# Tuning a nanobody against a Bacillaceae glutaredoxin

The target, a glutaredoxin family protein from Bacillaceae: MKQQLTLYSKQNCHLCEVAKEELEKVKKQIGCSYEEIDIYENDELLELYGLMIPVVQYNGEIIQYGQITHHAITSFLNNGT

The starting binder, a 125-residue nanobody (VHH): QVQLVESGGGVVQTGDSLMLSCTVSGHVDSRLPRGWFRQTPRKQREFVAAINGNGYVEIYGNSVKGRFTVSRDNAKNMVYLRMNSLKPEDTAVYFCAVHSRRDGGWFYEKYYKYWGQGTQVTVSS

The site on the target spans a helix carrying E44, E47, L48 and Y49, a loop with the hydrophobic pair L51 and M52, and strands that contribute Q57 and the stretch from E61 to Y65. Target F76 sits on another helix nearby. The nanobody approaches with two of its binding loops: CDR2 lies along the E61 to Y65 strand, while CDR3 covers the E44 helix and the hydrophobic pair and reaches across to target I62.

All structures and binding effects described here come from prediction rather than measurement. Residues are numbered sequentially along each chain, not by an antibody scheme. Each variant is built on, and compared with, the parent sequence, meaning the best design up to that point.

## CDR2 along the target strand

Binder N52, in CDR2, rests against target I62 and hydrogen-bonds to its backbone. Would you expect N52->Q to destabilise the complex?

Result: Yes, the complex is predicted to be less stable, so the parent sequence stays. The variant cannot be placed on the target with confidence. Glutamine offers the same amide on a longer arm, which may fit poorly in this setting.

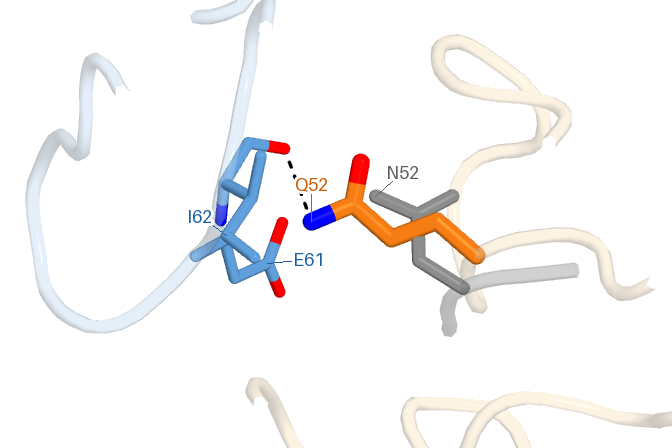
N52->Q beside target E61 and I62, with the old side chain in gray, the new one in orange and target residues in blue. In every panel, a dashed line is a polar contact in that particular model; only those that persist from model to model count as bonds in the text.

Further along CDR2, binder E58 only grazes target Y65. Is the E58->Y variant worth synthesizing if the goal is tighter binding?

Result: No, it is expected to bind worse and is set aside. Its backbone hydrogen-bonds to target Y65, but binder N52 loses its hold on target I62 and binder Y56 leaves target F76. The bulky ring may shift the rest of the loop.

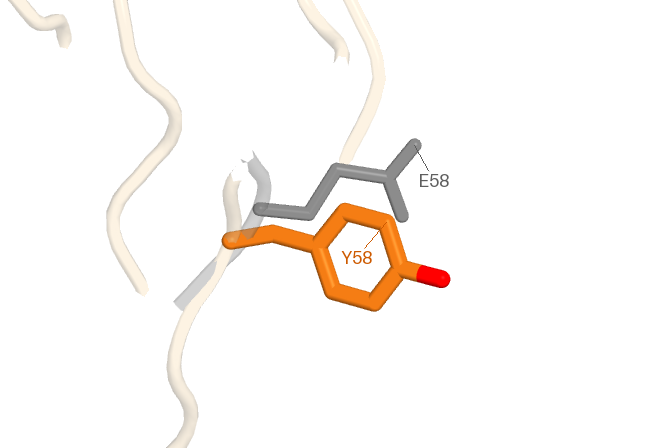
E58->Y, with no target residue near enough to be drawn.

## Around target E61 and I62

In CDR3, binder D103 lies against target Y49 and I62 and hydrogen-bonds to target Q57 and the I62 backbone. Binder W106 covers target M52 and I62. Is binding lower or higher after D103->S/W106->F?

Result: Predicted binding is higher, and this variant becomes the parent sequence. S103 hydrogen-bonds to target Y49 and Q57, and F106 covers the same residues as the tryptophan. In CDR2, N54 gains a hydrogen bond to target E61 and the E58 backbone gains one to target Y65, though N52 stops packing against target I62. Smaller side chains may let both loops settle better, but neither mutation can be credited alone.

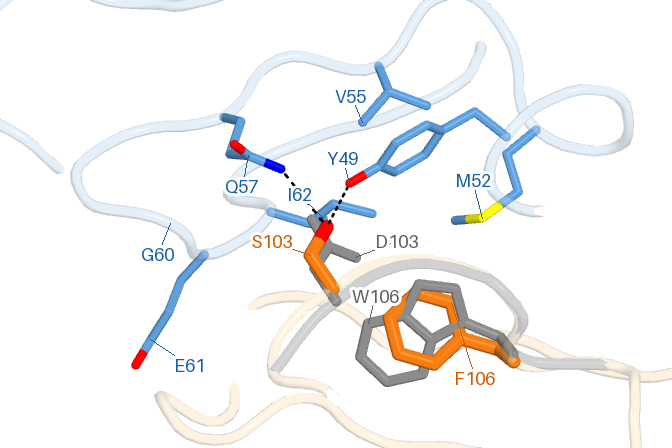
D103->S/W106->F among target residues including Y49, M52, Q57 and I62.

Binder N54 now hydrogen-bonds to target E61. What is the expected outcome of N54->H relative to the parent sequence?

Result: Predicted binding is comparable, and the mutation is not kept. Histidine preserves the hydrogen bond and lays its ring against target E61 and F76, yet the added contact brings no clear benefit.

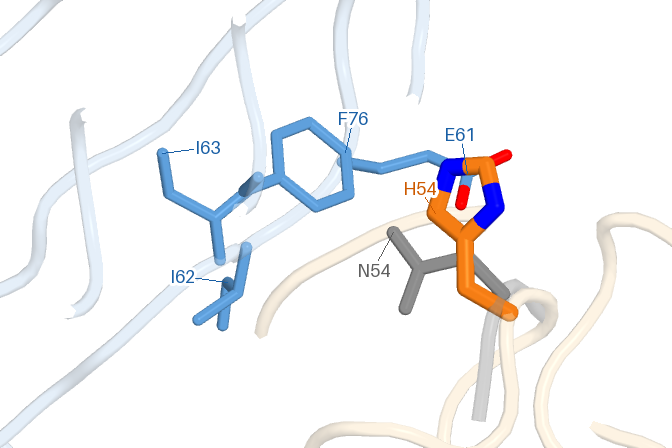
N54->H with target E61, I62, I63 and F76.

## CDR1

Binder L32, in CDR1, makes no lasting contact with the target. Does L32->N strengthen the binder's hold?

Result: No, modelled binding stays roughly where it is, and leucine remains. Asparagine also fails to engage the target, which probably explains the indifference. Binder Y56 picks up contact with target I63, to no evident effect.

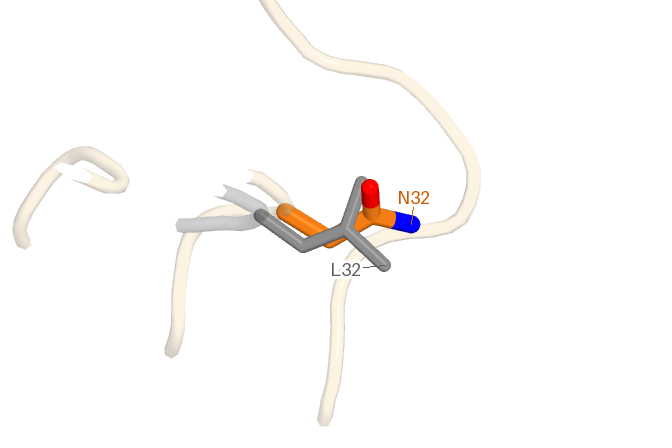
L32->N, with no target residue within drawing range.

## The aromatic side chains of CDR3

Binder F106 sits on the hydrophobic side chains of target M52 and I62. Does the F106->N variant lose affinity?

Result: Yes, predicted affinity falls steeply, and F106 stays. No reliable pose emerges. Tryptophan and phenylalanine can both cover this greasy patch, whereas a small polar amide probably leaves it exposed.

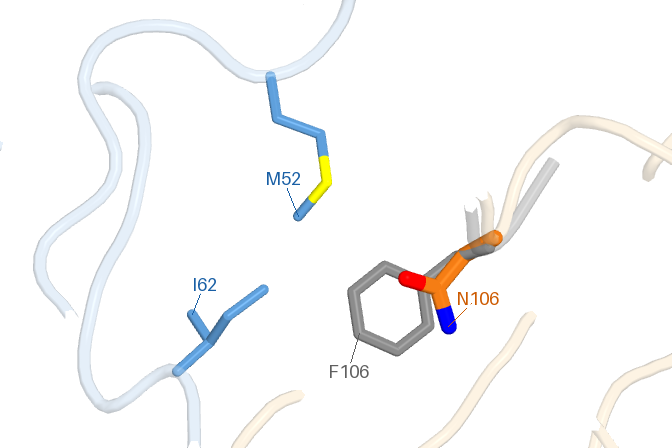
F106->N next to target M52 and I62.

Binder Y111 hydrogen-bonds to target E47 and leans on both E47 and L48 of the helix. Would you expect Y111->P to destabilise the complex?

Result: Yes, the prediction is a far less stable complex, and the variant is dropped. Its binding geometry is uncertain. Proline lacks tyrosine's aromatic ring and hydroxyl and also restricts the backbone, so both lost contacts and a distorted loop are plausible causes.

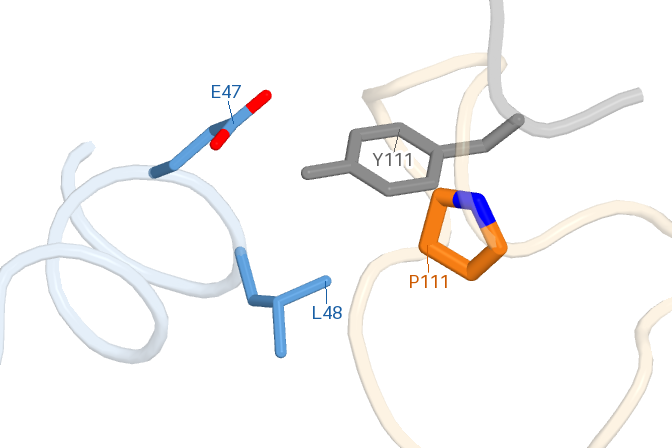
Y111->P next to target E47 and L48.

## Both loops against the target strands

Binder E58 reaches target Y65 through a backbone hydrogen bond. Is E58->M worth making for tighter binding?

Result: Probably not; computed binding looks unchanged, so glutamate stays. Methionine makes the same bond, as one might expect of a main-chain contact. Its flexible chain may be easier to accommodate than the earlier tyrosine, although that variant has a different parent sequence.

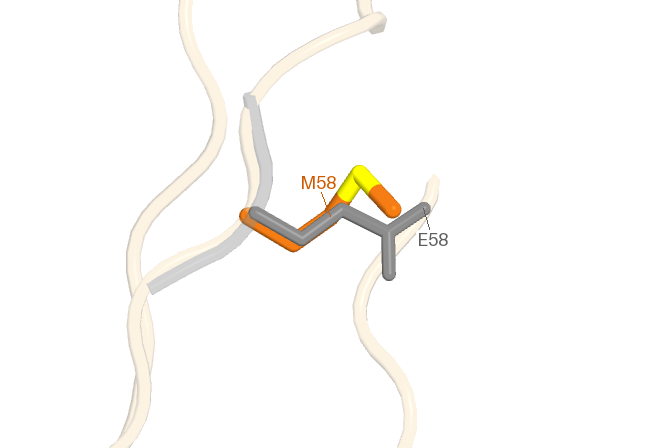
E58->M, with no target residue close enough to show.

Binder N54 hydrogen-bonds to target E61, and binder S103 to target Y49 and Q57. Is binding lower or higher after N54->Y/S103->Y?

Result: Much lower, by prediction, and neither mutation is kept. There is no trustworthy model of the complex. Large rings in place of small polar groups could crowd the interface, but this variant cannot say which is responsible.

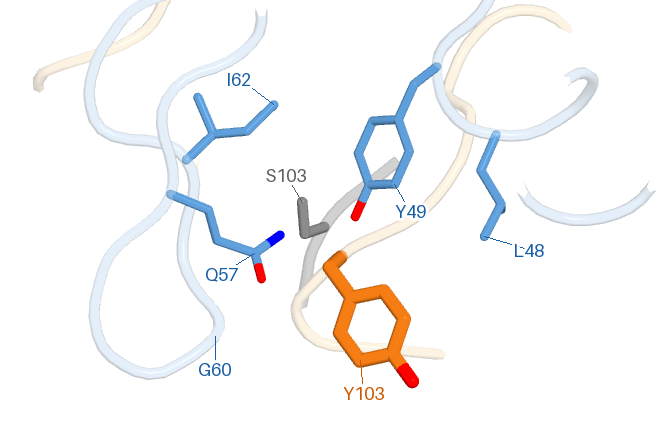
S103->Y, with the variant laid onto the earlier design's pose, near target L48, Y49, Q57, G60 and I62.

In CDR2, binder G53 just brushes target E61, while Y56 rests on target F76. How is G53->R/Y56->R expected to compare with the parent sequence?

Result: Predicted binding is impaired, so the pair is discarded. R53 forms a salt bridge with target E61 and R56 still meets target F76, but binder N52 loses its hydrogen bond to the target I62 backbone. The new charge pair may not repay that loss, or the loop may need glycine's flexibility; the mutations' effects cannot be separated.

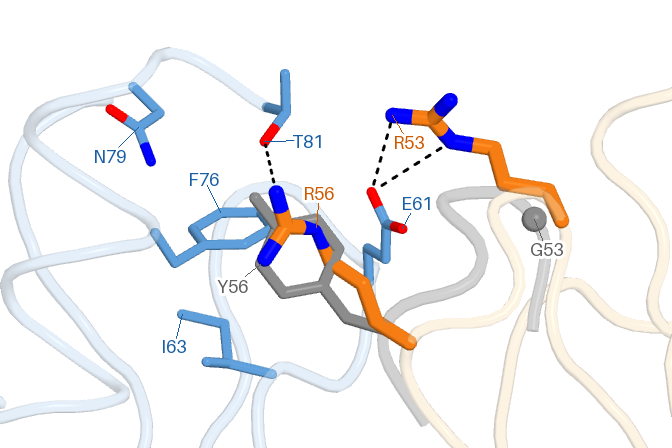
G53->R/Y56->R with target E61, I63, F76, N79 and T81.

Back in CDR3, binder S103 hydrogen-bonds to target Y49 and Q57. Does S103->Y on its own strengthen the binder's hold?

Result: No, modelled binding gets far weaker, and serine stays. Again no dependable pose is found, and tyrosine is probably too large for the space. This mutation could account for the N54->Y/S103->Y result by itself, leaving the effect of N54->Y unknown.

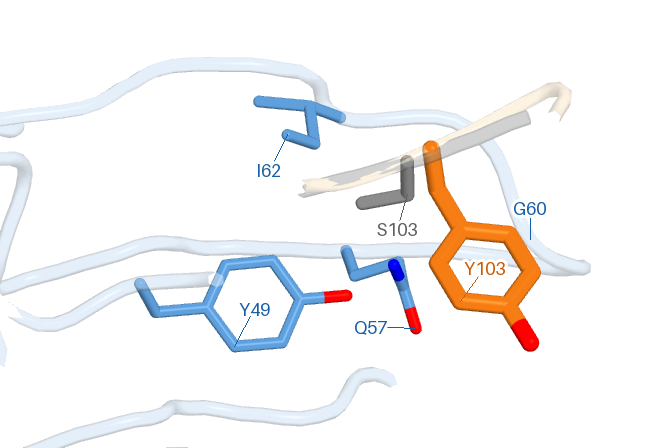
S103->Y among target Y49, Q57, G60 and I62.

## CDR2 between target E61 and F76

In the current parent sequence, binder N52 contacts the target only by hydrogen-bonding to the backbone of I62. Does N52->Q lose affinity in this background?

Result: No, it gains predicted affinity and becomes the parent sequence. Q52 keeps the hydrogen bond and packs against target E61 and I62. Binder N54 also settles against target E61, while binder I59 leaves target M52. The same mutation is unfavorable in the starting design, so D103->S/W106->F may change the fit enough to make the longer arm useful.

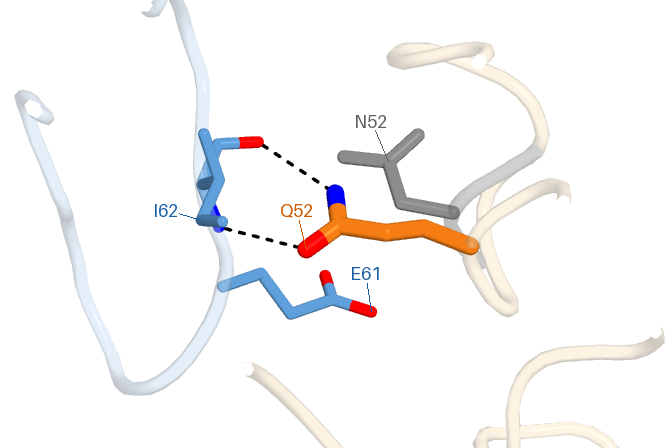
N52->Q alongside target E61 and I62.

Binder Y56 now lies against target I63 and F76. Would you expect Y56->Q to destabilise the complex?

Result: No, computed stability is about the same, and tyrosine is retained. Glutamine gives up target I63 but still touches F76, suggesting that an aromatic ring is dispensable here.

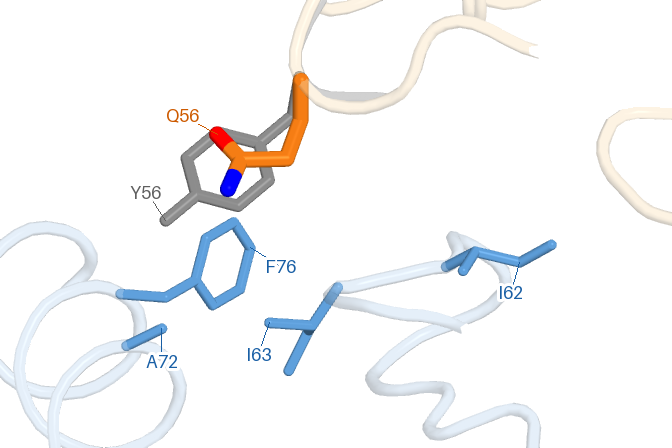
Y56->Q with target I62, I63, A72 and F76.

Binder Q52 presses on target E61 and I62 and hydrogen-bonds to the latter's backbone. Is Q52->L worth synthesizing for tighter binding?

Result: No, it is predicted to bind worse, so Q52 stays. Leucine hardly reaches target I62, although binder I59 regains target M52. Unlike asparagine or glutamine, its side chain cannot hydrogen-bond to the strand, which is the likely cost.

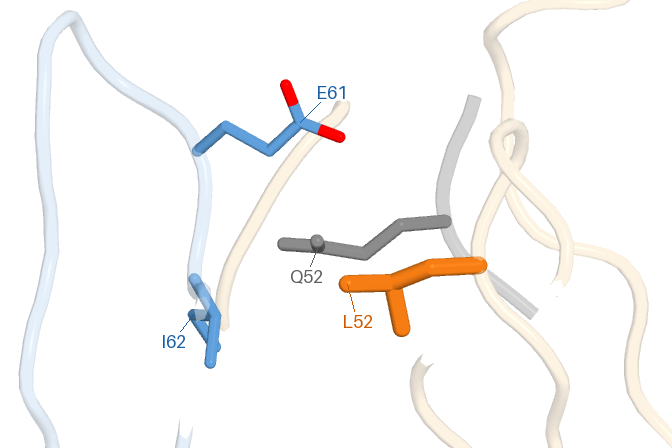
Q52->L beside target E61 and I62.

With Q52 in place, binder N54 both hydrogen-bonds to and packs against target E61. Is binding lower or higher after N54->H?

Result: Higher in the prediction, and H54 joins the parent sequence. The histidine contacts target E61 and F76, and this time hydrogen-bonds to the target I62 backbone. Binder R102 and S103 gain hydrogen bonds to the backbones of target N59 and G60, respectively; binder I59 returns to target M52, and Y56 leaves target F76. Only Q52 distinguishes this variant from the earlier, neutral N54->H, so it probably helps position the ring.

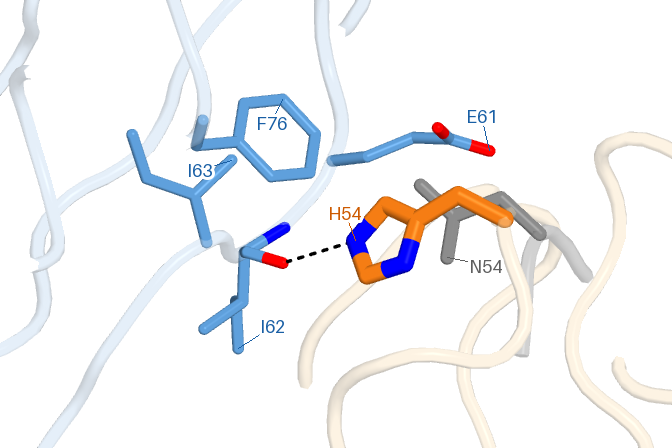
N54->H near target E61, I62, I63 and F76.

## CDR3 from the strands to the acidic helix

Binder S103 now hydrogen-bonds to target Y49, Q57 and the G60 backbone, and touches target I62. What outcome is expected from S103->K?

Result: Predicted binding is severely impaired, and the parent sequence stands. Lysine loses the hydrogen bonds and merely skims target Y49 and G60. Binder Y56 regains target F76, but Q52 slips off target E61 and R101 off target L48. A long, charged chain appears not to fit where serine does.

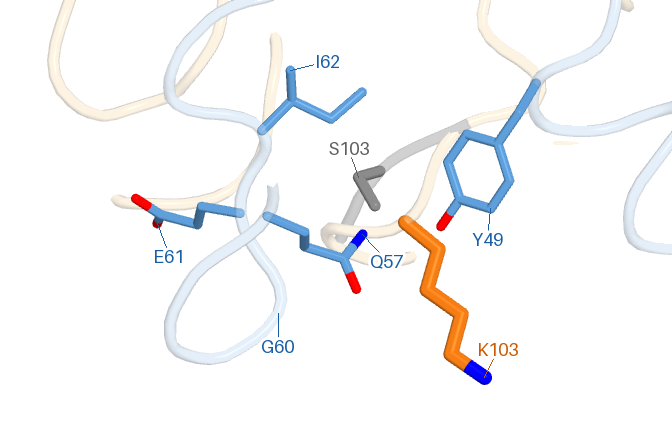
S103->K among target Y49, Q57, G60, E61 and I62.

Binder R101 forms a salt bridge with target E44 and lies along target L48. Does R101->N tighten the binder's grip?

Result: No, computed binding is much weaker, so arginine stays. Asparagine, shorter and neutral, makes no persistent contact. Binder R102 and S103 also lose their bonds to the target backbone, and Q52 its packing against target I62, suggesting that R101 helps seat the wider interface.

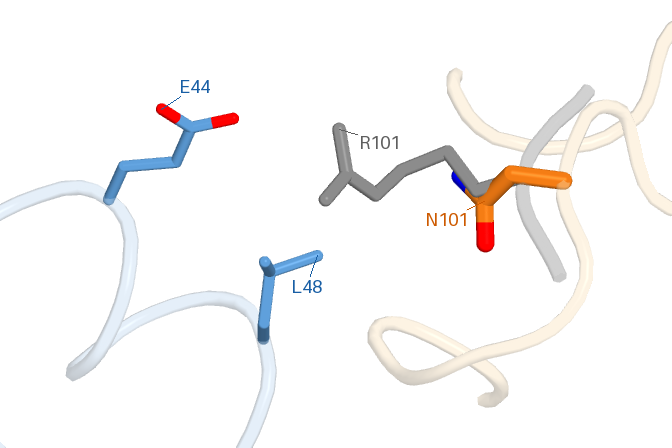
R101->N next to target E44 and L48.

Binder S103 still sits against target I62, hydrogen-bonded to target Y49, Q57 and the G60 backbone. Does the S103->E variant lose affinity?

Result: Yes, a large loss is predicted, and serine is kept. Glutamate hydrogen-bonds to target Y49, Q57 and the I62 backbone and packs broadly, so its own contacts do not explain the drop. Elsewhere, binder Q52 leaves target E61 and H54 leaves target F76. Crowding, or the cost of burying a negative charge near target E61, may be responsible.

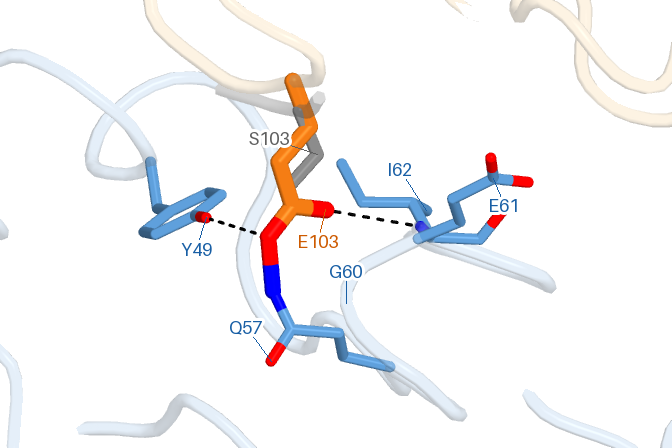
S103->E with target Y49, Q57, G60, E61 and I62.

Binder Y111 continues to rest on target E47 and L48, with a hydrogen bond to E47. Would you expect Y111->P to destabilise the complex now that Q52 and H54 are present?

Result: Yes, the modelled complex is greatly destabilised, and Y111 stays. Proline makes no lasting contact, and neighbouring binder K110 loses its salt bridge to target E47. The mutation probably disturbs this stretch of the loop as well as removing the tyrosine.

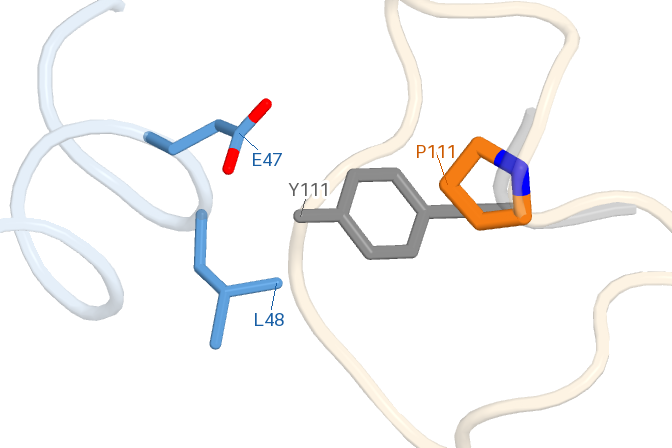
Y111->P beside target E47 and L48.

## The whole interface

The best design carries N52->Q/N54->H/D103->S/W106->F. It is predicted to bind far better than the starting nanobody, and its interface is modelled with confidence.

Its sequence: QVQLVESGGGVVQTGDSLMLSCTVSGHVDSRLPRGWFRQTPRKQREFVAAIQGHGYVEIYGNSVKGRFTVSRDNAKNMVYLRMNSLKPEDTAVYFCAVHSRRSGGFFYEKYYKYWGQGTQVTVSS

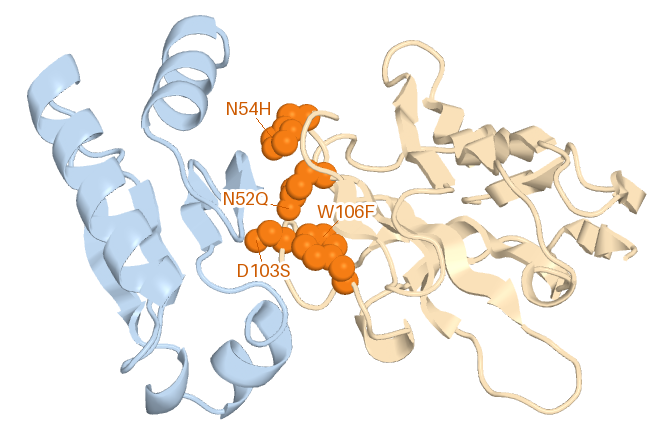
The whole final complex, with the target in pale blue, the binder in pale orange and the side chains that differ from the start as orange spheres.

On the target's acidic helix, the predictions favor side chains that combine polar bonding with packing. Binder R101 pairs with target E44, binder K110 and Y111 engage target E47, and both R101 and Y111 lean on target L48. The neighbouring hydrophobic patch of target L51, M52 and I62 suits aromatic cover, supplied by binder F106 and F107. At binder position 103, the preference is for a small, neutral hydrogen-bonding residue, serine, that fits beside target Y49 and Q57.

Along the strand, the predictions favor polar side chains that reach the target I62 backbone while packing around E61: binder Q52 and H54. Both depend on context, since Q52 helps only after the CDR3 pair of mutations, and H54 only after Q52. Binder V57 and I59 add hydrophobic contact around target Y65, though no variant tests them. Binder positions 32, 56 and 58 accept asparagine, glutamine and methionine, respectively, with little predicted change.

The predictions argue most strongly against large or long charged residues at binder position 103, asparagine at 101 or 106, and proline at 111. They also disfavor leucine at 52 and, in the starting background, tyrosine at 58. On this target, a new contact is no guarantee of better predicted binding, especially when an existing one is lost along the way.